# Side-chain chemistry at the interface of a minibinder and a Thioclava DUF1036 protein

The site on this DUF1036 domain-containing protein from an unclassified Thioclava posed a problem of mixed chemistry. Its strands and loops set aromatic rings, valines and prolines beside hydroxyls, carboxylates and backbone amides, so a binder had to cover nonpolar surface while accommodating polar groups. All structures and binding changes described here were computed predictions, not experimental observations.

Target sequence, possibly a single domain of the protein: MTAAAIQQPRSRLRPCAGSWLVAGLLAGAIGGLAADRSAAQTEPAGFRLCNETLDVFSAAFGQSRDDLFETKGWWVIGPGQCAQLTDQPLHARFVYVLATDPFGKVLVEGATPMCAAPQQFDIRGESDCLARGYLEARYLEVDTKEERGFTLSVYPDAP

Starting minibinder, 92 residues: NKEIEKYAKILAENMDLAKEVYKIMQSDDVSKKEKKIVMRIFVRAIGRFSDEQKEEFKKFVLKNSKNFSMAQFFLQMLDDSEFFIKLFDAQQ

In silico complex, binder last:
């Protein structure tokens, strides 16, 4: 179809989609390896939060860094979109997530009190929030299963 | 749509009205559906704010909010209205 004009002749050595019938036989034997490589690349390092609701929400993220907890906000995530709350490999098993909509509903929360603030924030330490001029919020503790990368998805409430 | 832009212009031209609408949006008497419509209007109005208006409204939000989640959302919109315009347009 377009083999001669696929790209300028920069790399004719690499297989392209148009020739995968031949690569199909080899990919039958290599398909397990390609699947392994695809599986190894399906979860990027860090923590990704995905919004599967119909509304925009904002999120705050907490993790342990240098034996101190750190909370950061805010990421705004539209419907059907994801945000990478950290792109560095996860070092701790547990991380902390808070997500709220702009109408006062808390979409993600739990039992862990940590600090937050109305504007953009990066807060070291998880205690004495009010005394330090911050707010205290109840974060969800998320078990990342010691993975280097993890995805949490937020779904709409059941009817 | 054209109605959202019409009301966005009105809010951008009348800071006192924008402040009153913000206060009303924090009421539990306003339905979520109404709040969503007003939020779409507000993000475009904020896109029309001058830097001076953005700073004035930011101070107002920090001083006059009952709802922590709404306040921080508005503060982010005041910092980057173009991003939020794209987000709300994608919801259509």
């Amino acid at each position: 179809m377009t083999a001669a004009a696929i790209q300028q002749p920069r790399s004719r050595l690499r297989p392209c989609a148009g020739s995968w019938l031949v690569a199909g036989l080899l990919a039958g034997a290599i398909g397990g390896l390609a699947a392994d490589r695809s599986a190894a690349q399906t979860e990027p390092a860090g923590f990704r939060l995905c919004n599967e609701t119909l509304d925009v929400f904002s999120a705050a993220f907490g993790q342990s860094r240098d034996d101190l907890f750190e909370t950061k906000g805010w990421w705004v995530i539209g419907p059907g979109q994801c945000a990478q709350l950290t792109d560095q490999p996860l070092h701790a098993r547990f991380v902390y997530v808070l997500a709220t909509d702009p109408f006062g509903k808390v979409l993600v929360e739990g039992a862990t009190p940590m600090c937050a603030a109305p504007q953009q924030f990066d807060i070291r330490g998880e205690s004495d929030c009010l005394a330090r001029g911050y707010l205290e919020a109840r974060y969800l503790e998320v078990d990342t299963k010691e993975e280097r990368g993890f995805t949490l998805s937020v779904y709409p409430d059941a009817p | 749509n054209k109605e959202i832009e019409k009301y966005a212009k009105i809010l951008a031209e009348n800071m006192d009205l924008a402040k009153e609408v913000y206060k009303i949006m924090q009421s539990d008497d306003v339905s979520k559906k109404e709040k969503k419509i007003v939020m779409r209007i507000f993000v475009r109005a904020i896109g029309r704010f001058s830097d001076e208006q953005k700073e004035e409204f930011k101070k107002f939000v920090l001083k006059n909010s009952k709802n922590f989640s709404m306040a921080q959302f508005f503060l982010q919109m005041l910092d980057d209205s173009e991003f939020f315009i794209k987000l709300f347009d994608a919801q259509q």

In the starting model, binder helix 3 met the target's Asp55, Pro102 and Phe103, helix 5 crossed the strands around target Trp74, and helix 6 covered target Val56, Val76 and Pro79. Each mutant carried one substitution in the binder and was compared with the template, the best design up to that point.

## Helix 5 and the preceding loop

The first substitution was Gln72 to Trp. The glutamine had hydrogen-bonded to the target's Ser58 and rested against its Trp74 and Pro118. The modelled interaction became far weaker. No reliable pose emerged, but the indole was probably too large for this space.

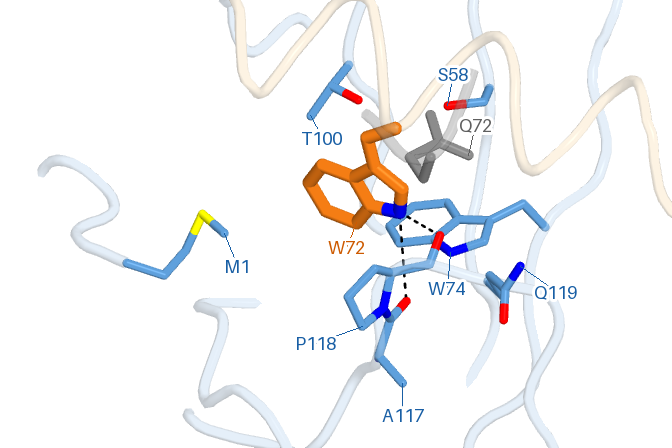
Gln72 to Trp near target Ser58, Trp74, Thr100 and Pro118, with the old side chain gray, the new one orange and target residues blue. The close-ups each come from a single predicted structure, whose polar contacts are dashed; the description keeps to bonds found in a majority of the models.

Asn67, a loop residue that grazed the target's Phe103 and Gly104, was changed to Phe. Predicted binding was essentially unchanged. The ring lay on Gly104, and binder Met39 gained contact with Phe103 while binder Lys32 lost it, perhaps an even exchange.

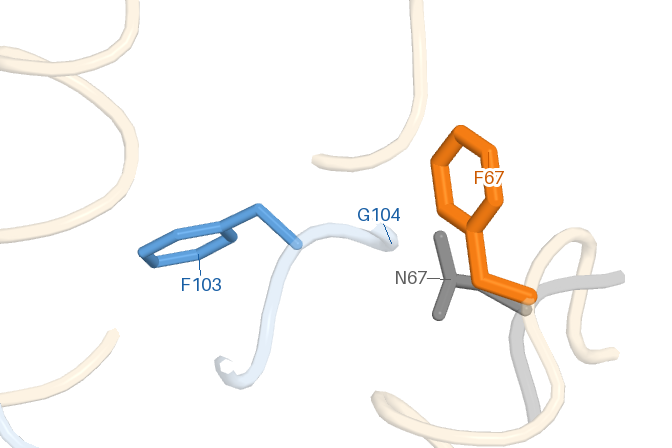
Asn67 to Phe beside target Phe103 and Gly104.

Met70 to Leu altered a side chain that only brushed the target's Pro102 and Phe103. The computed effect was neutral. Leucine remained at the fringe of target Pro102 and Gly104, and binder Gln76 left target Trp74. One loosely placed nonpolar group had apparently stood in for another.

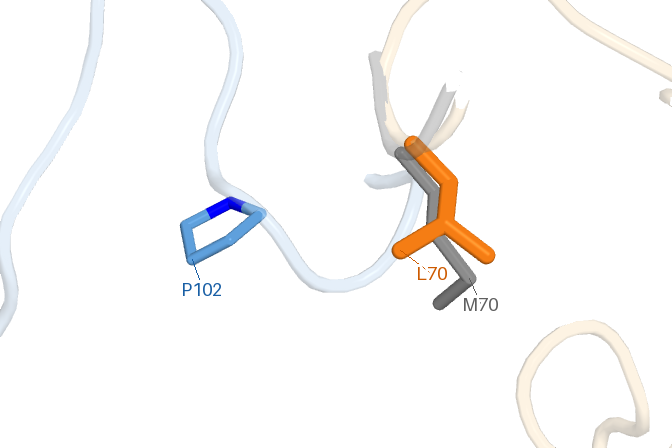
Met70 to Leu near target Pro102, with the old binder superimposed on the new pose.

Leu75, which sat against the target's Pro118 and Gln119, was replaced by Phe. The modelled interaction held steady. The ring met the same residues, suggesting that there was room for it but little more surface to cover.

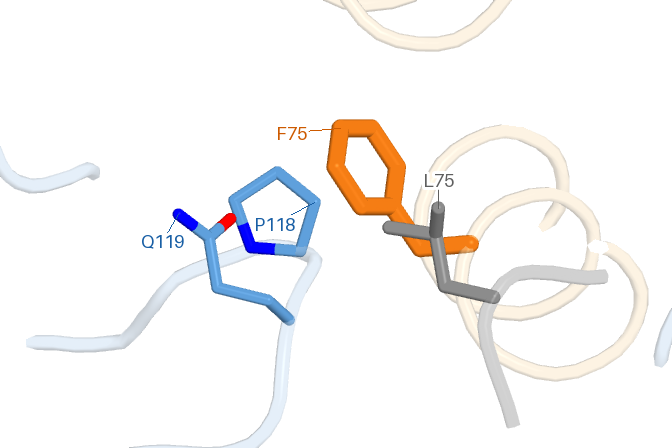
Leu75 to Phe against target Pro118 and Gln119.

Phe73 to Leu changed a residue nestled among the target's Val56, Phe57, Ser58 and Pro102. The predicted effect was negative. The mutant could not be placed with confidence; plausibly, leucine was too small to span the surface covered by the flat ring.

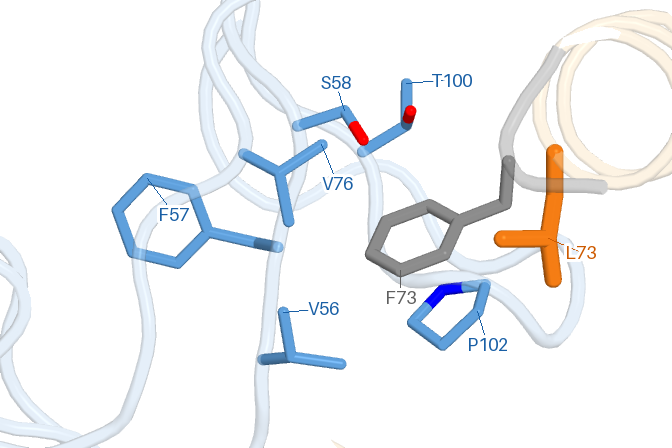
Phe73 to Leu among target Val56, Phe57, Ser58 and Pro102.

Phe73 to Asp put a carboxylate in place of that same ring. This was computed to be highly unfavorable, and the pose was again uncertain. Aspartate presumably gave up still more packing and brought a charge into largely nonpolar surroundings. The starting design remained the template.

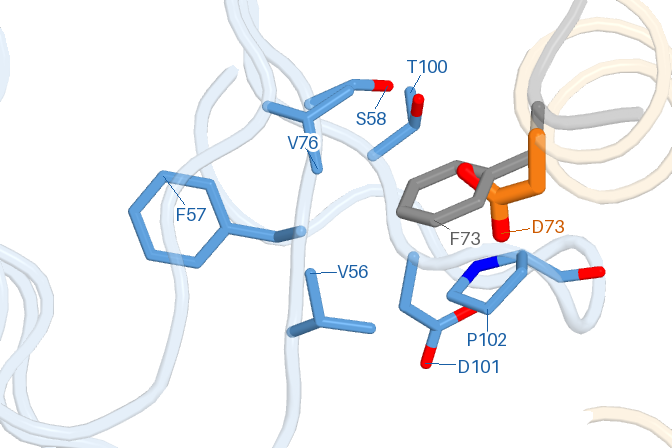
Phe73 to Asp near target Val56, Ser58, Asp101 and Pro102, with the mutant superimposed on the template's pose.

## Helix 6 and the target's strands

Gln91, near the binder's C-terminus and in contact with the target's Pro79, was changed to Met. The modelled interaction grew stronger, and this mutant became the template. Methionine kept Pro79 and also reached target Asp55 and Val56, while binder Gln76 gained a hydrogen bond to target Ser58. A flexible thioether probably suited the proline and valine better than an amide had.

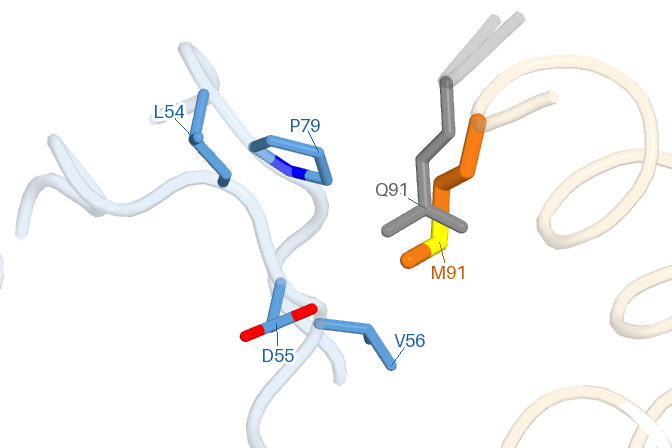
Gln91 to Met beside target Asp55, Val56 and Pro79.

Gln76 to Leu came next, at the helix 5 residue that now bonded to the target's Ser58 and leaned on its Trp74. It was expected neither to help nor to hurt, and was not kept. Leucine packed against target Trp74 and Gln120, and binder Ser69 gained a hydrogen bond to the backbone of target Gly104. The bond to Ser58 thus appeared replaceable.

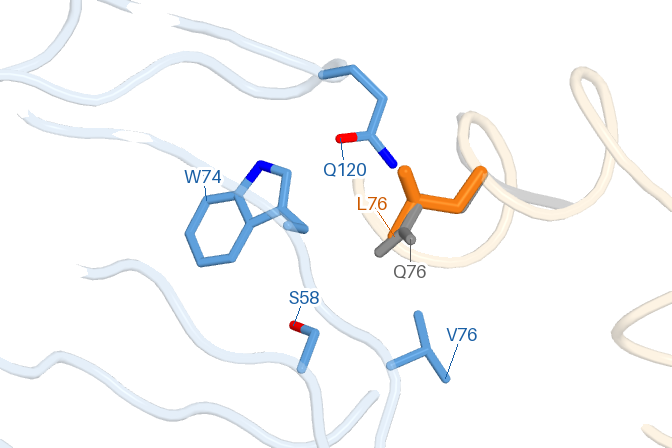
Gln76 to Leu among target Ser58, Trp74, Val76 and Gln120.

## The target's Pro102–Phe103 loop

Met39 in helix 3, which in this template only skimmed the target's Pro102 and Phe103, was replaced by Leu. The predicted effect was strongly positive, and the template thereafter carried both Leu39 and Met91. Leucine settled against both rings, and binder Ser69 formed hydrogen bonds to the backbone of target Asp101 and Gly104. The more compact, less flexible side chain may have seated this loop so that its backbone could pair with the serine.

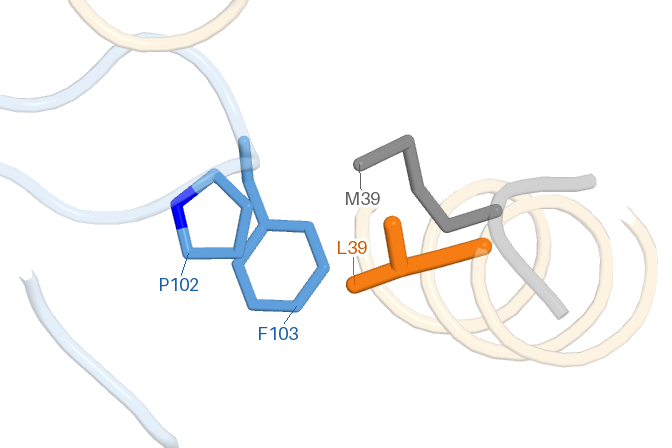
Met39 to Leu against target Pro102 and Phe103.

Met70, by now also packed against the target's Pro102 and Phe103, was changed to Gln. The modelled interaction weakened. Glutamine made only glancing contact with target Asp101, Pro102 and Gly104, although binder Met25 gained contact with target Phe103. Since leucine had been tolerated earlier, the polar amide was the likely liability.

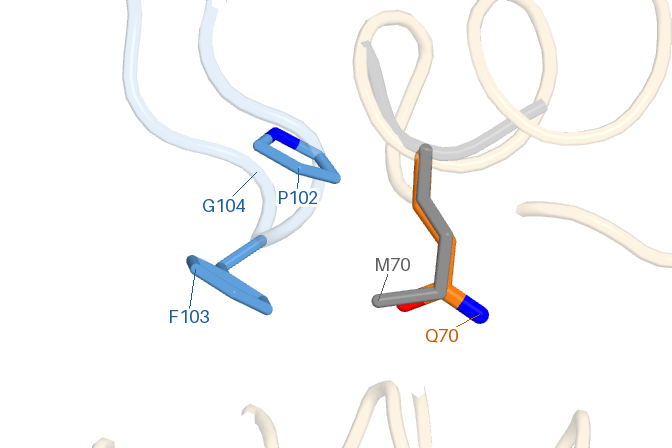
Met70 to Gln near target Pro102, Phe103 and Gly104.

## The periphery of the interface

Ala90 to Lys concerned a helix 6 position with no persistent target contact. Predicted binding stayed much the same. The lysine found no steady partner either and presumably faced solvent.

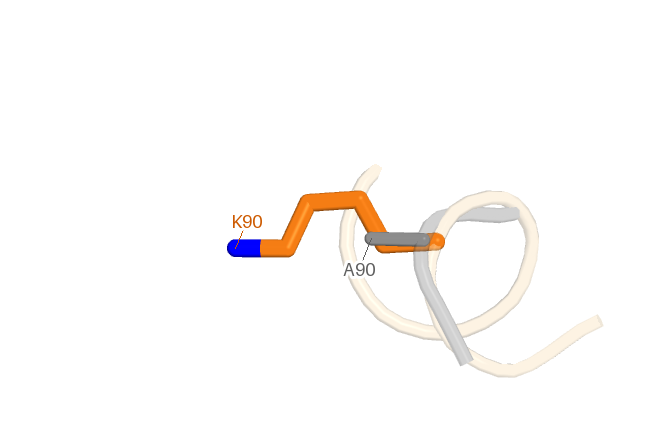
Ala90 to Lys, with no target residue close enough to be drawn.

Met25 in helix 2, likewise without a lasting target contact, was changed to Leu. The substitution was expected to hurt. Leucine also stayed clear of the target, so the contacts did not explain the result; altered packing within the binder was one possibility.

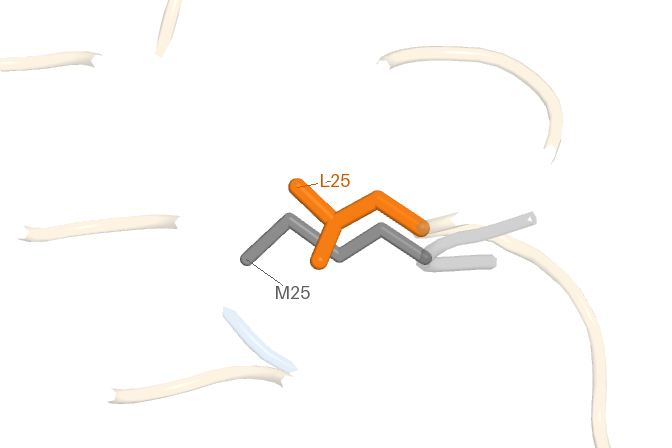
Met25 to Leu, with no target residue within drawing range.

## Contacts over the target's strands

Gln72 to Ala shortened a side chain that lay against the target's Trp74 and Pro118 and, in this template, hydrogen-bonded to its Thr100. The change was computed to be unfavorable. Alanine still touched both rings but could not make that bond, and binder Asn67 lost its own bond to the backbone of target Gly104. Together with the tryptophan mutant, this suggested a need for moderate size and a polar tip.

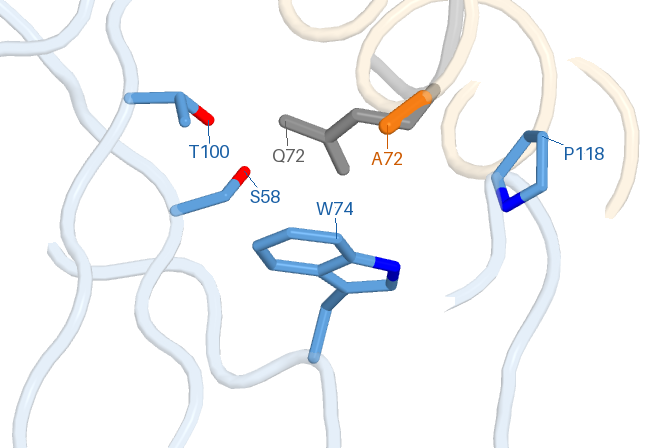
Gln72 to Ala among target Ser58, Trp74, Thr100 and Pro118.

Leu87 of helix 6, just within reach of the target's Val56, Val76 and Gly78, was replaced by Ile. The predicted effect was negligible, and the template stood. Isoleucine packed on Val56, and binder Phe73 gained contacts with target Phe57, Ser58 and Asp101. Losses may have offset these gains: binder Ser69 gave up its bond to target Gly104, and binder Met70 and Gln76 withdrew from target Pro102 and Trp74, respectively.

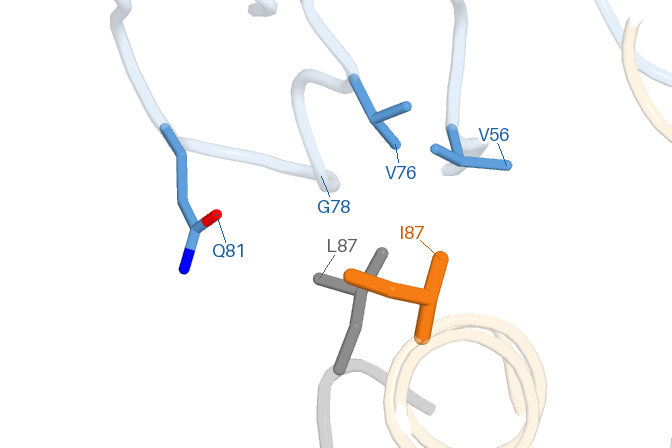
Leu87 to Ile near target Val56, Val76 and Gly78.

## Around the target's Phe103 and Gly104

Asn67, which now lay on the target's Gly104 and hydrogen-bonded to its backbone, was changed to His. The modelled interaction was about as strong as before. Histidine preserved the packing without the bond, implying that the bond was dispensable.

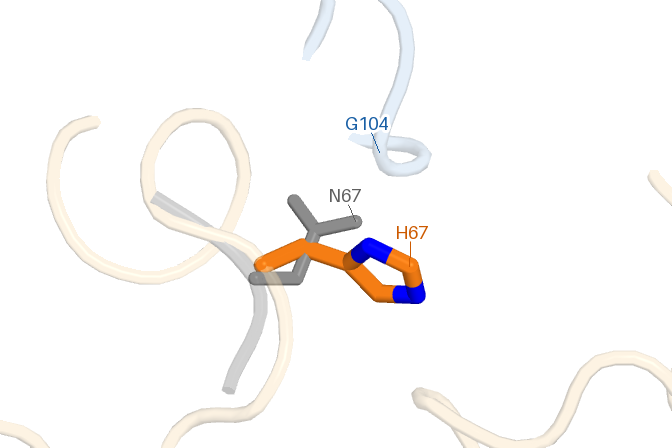
Asn67 to His beside target Gly104.

Leu39 to Ile exchanged isomers against the target's Pro102 and Phe103. The predicted effect was negative. Isoleucine touched the same residues, so the contacts offered no explanation. Branching at the β-carbon may have fitted the rings, or the binder's helix, less well.

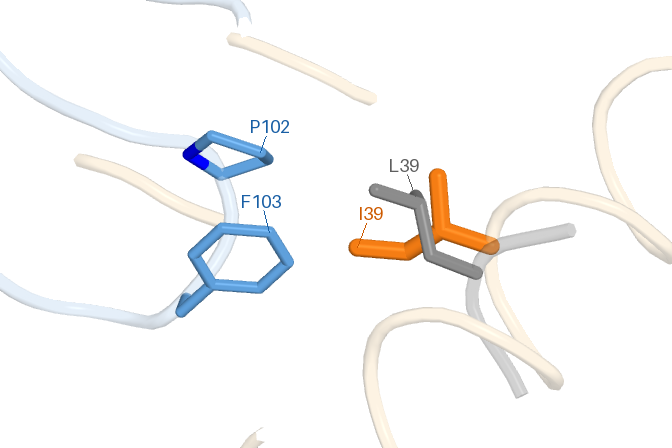
Leu39 to Ile against target Pro102 and Phe103.

Asn67 to Leu placed an aliphatic group where the amide had met the target's Gly104. This was computed to be unfavorable. Leucine merely brushed target Phe103. Binder Lys32 gained a salt bridge to target Asp101, but binder Ser69 lost its packing on Gly104 and its bond to the backbone of target Lys105, and binder Met70 left target Pro102. Asparagine, histidine and phenylalanine all have planar groups, which may lie against a glycine more readily than branched leucine.

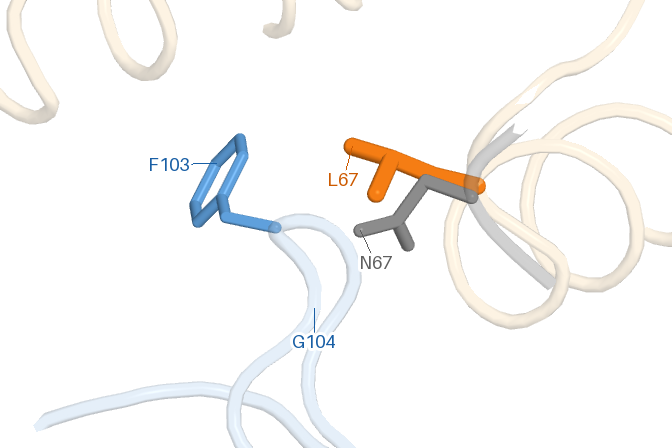
Asn67 to Leu near target Phe103 and Gly104.

## What the target asks of a binder

The best design combined Gln91 to Met with Met39 to Leu. Its modelled interaction was far stronger than that of the starting design, and its interface was predicted with confidence.

Final sequence: NKEIEKYAKILAENMDLAKEVYKIMQSDDVSKKEKKIVLRIFVRAIGRFSDEQKEEFKKFVLKNSKNFSMAQFFLQMLDDSEFFIKLFDAMQ

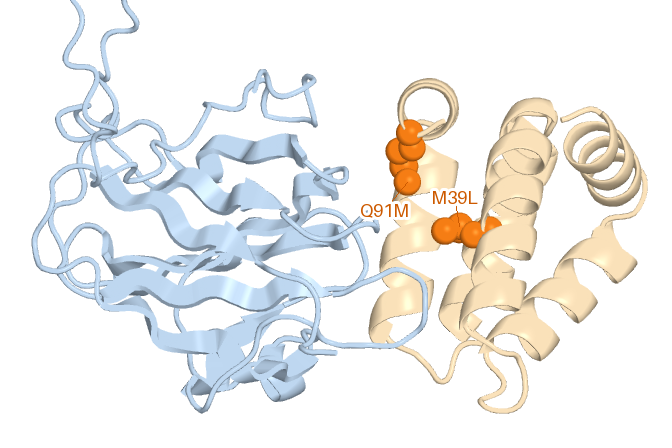
The final complex, with the target pale blue, the binder pale orange and the side chains that differ from the start as orange spheres.

The predictions favored closely fitted nonpolar side chains on the binder: leucine at 39 and methionine at 70 against the target's Pro102 and Phe103, phenylalanine at 73 between its Val56 and Pro102, and methionine at 91 on its Pro79. They also favored glutamine at binder position 72, packed on target Trp74 and Pro118 and bonded to Thr100, and a planar side chain at binder position 67 against target Gly104.

Other binder residues supported the modelled interface but were never substituted. Lys32 and Lys36 paired with target Asp55, Ser69 bonded to the target's loop backbone, Phe68 lay on target Trp74, and Phe83, Phe84 and Phe88 covered the target's Val76 and Val56.

Binder positions 75, 76, 87 and 90 tolerated the substitutions tried without a predicted gain. The predictions argued against tryptophan or alanine at 72, leucine or especially aspartate at 73, glutamine at 70, isoleucine at 39, and leucine at 25 or 67. Overall they favored a precise side-chain shape over added bulk, with polar groups kept off the target's nonpolar patches unless a partner was within reach.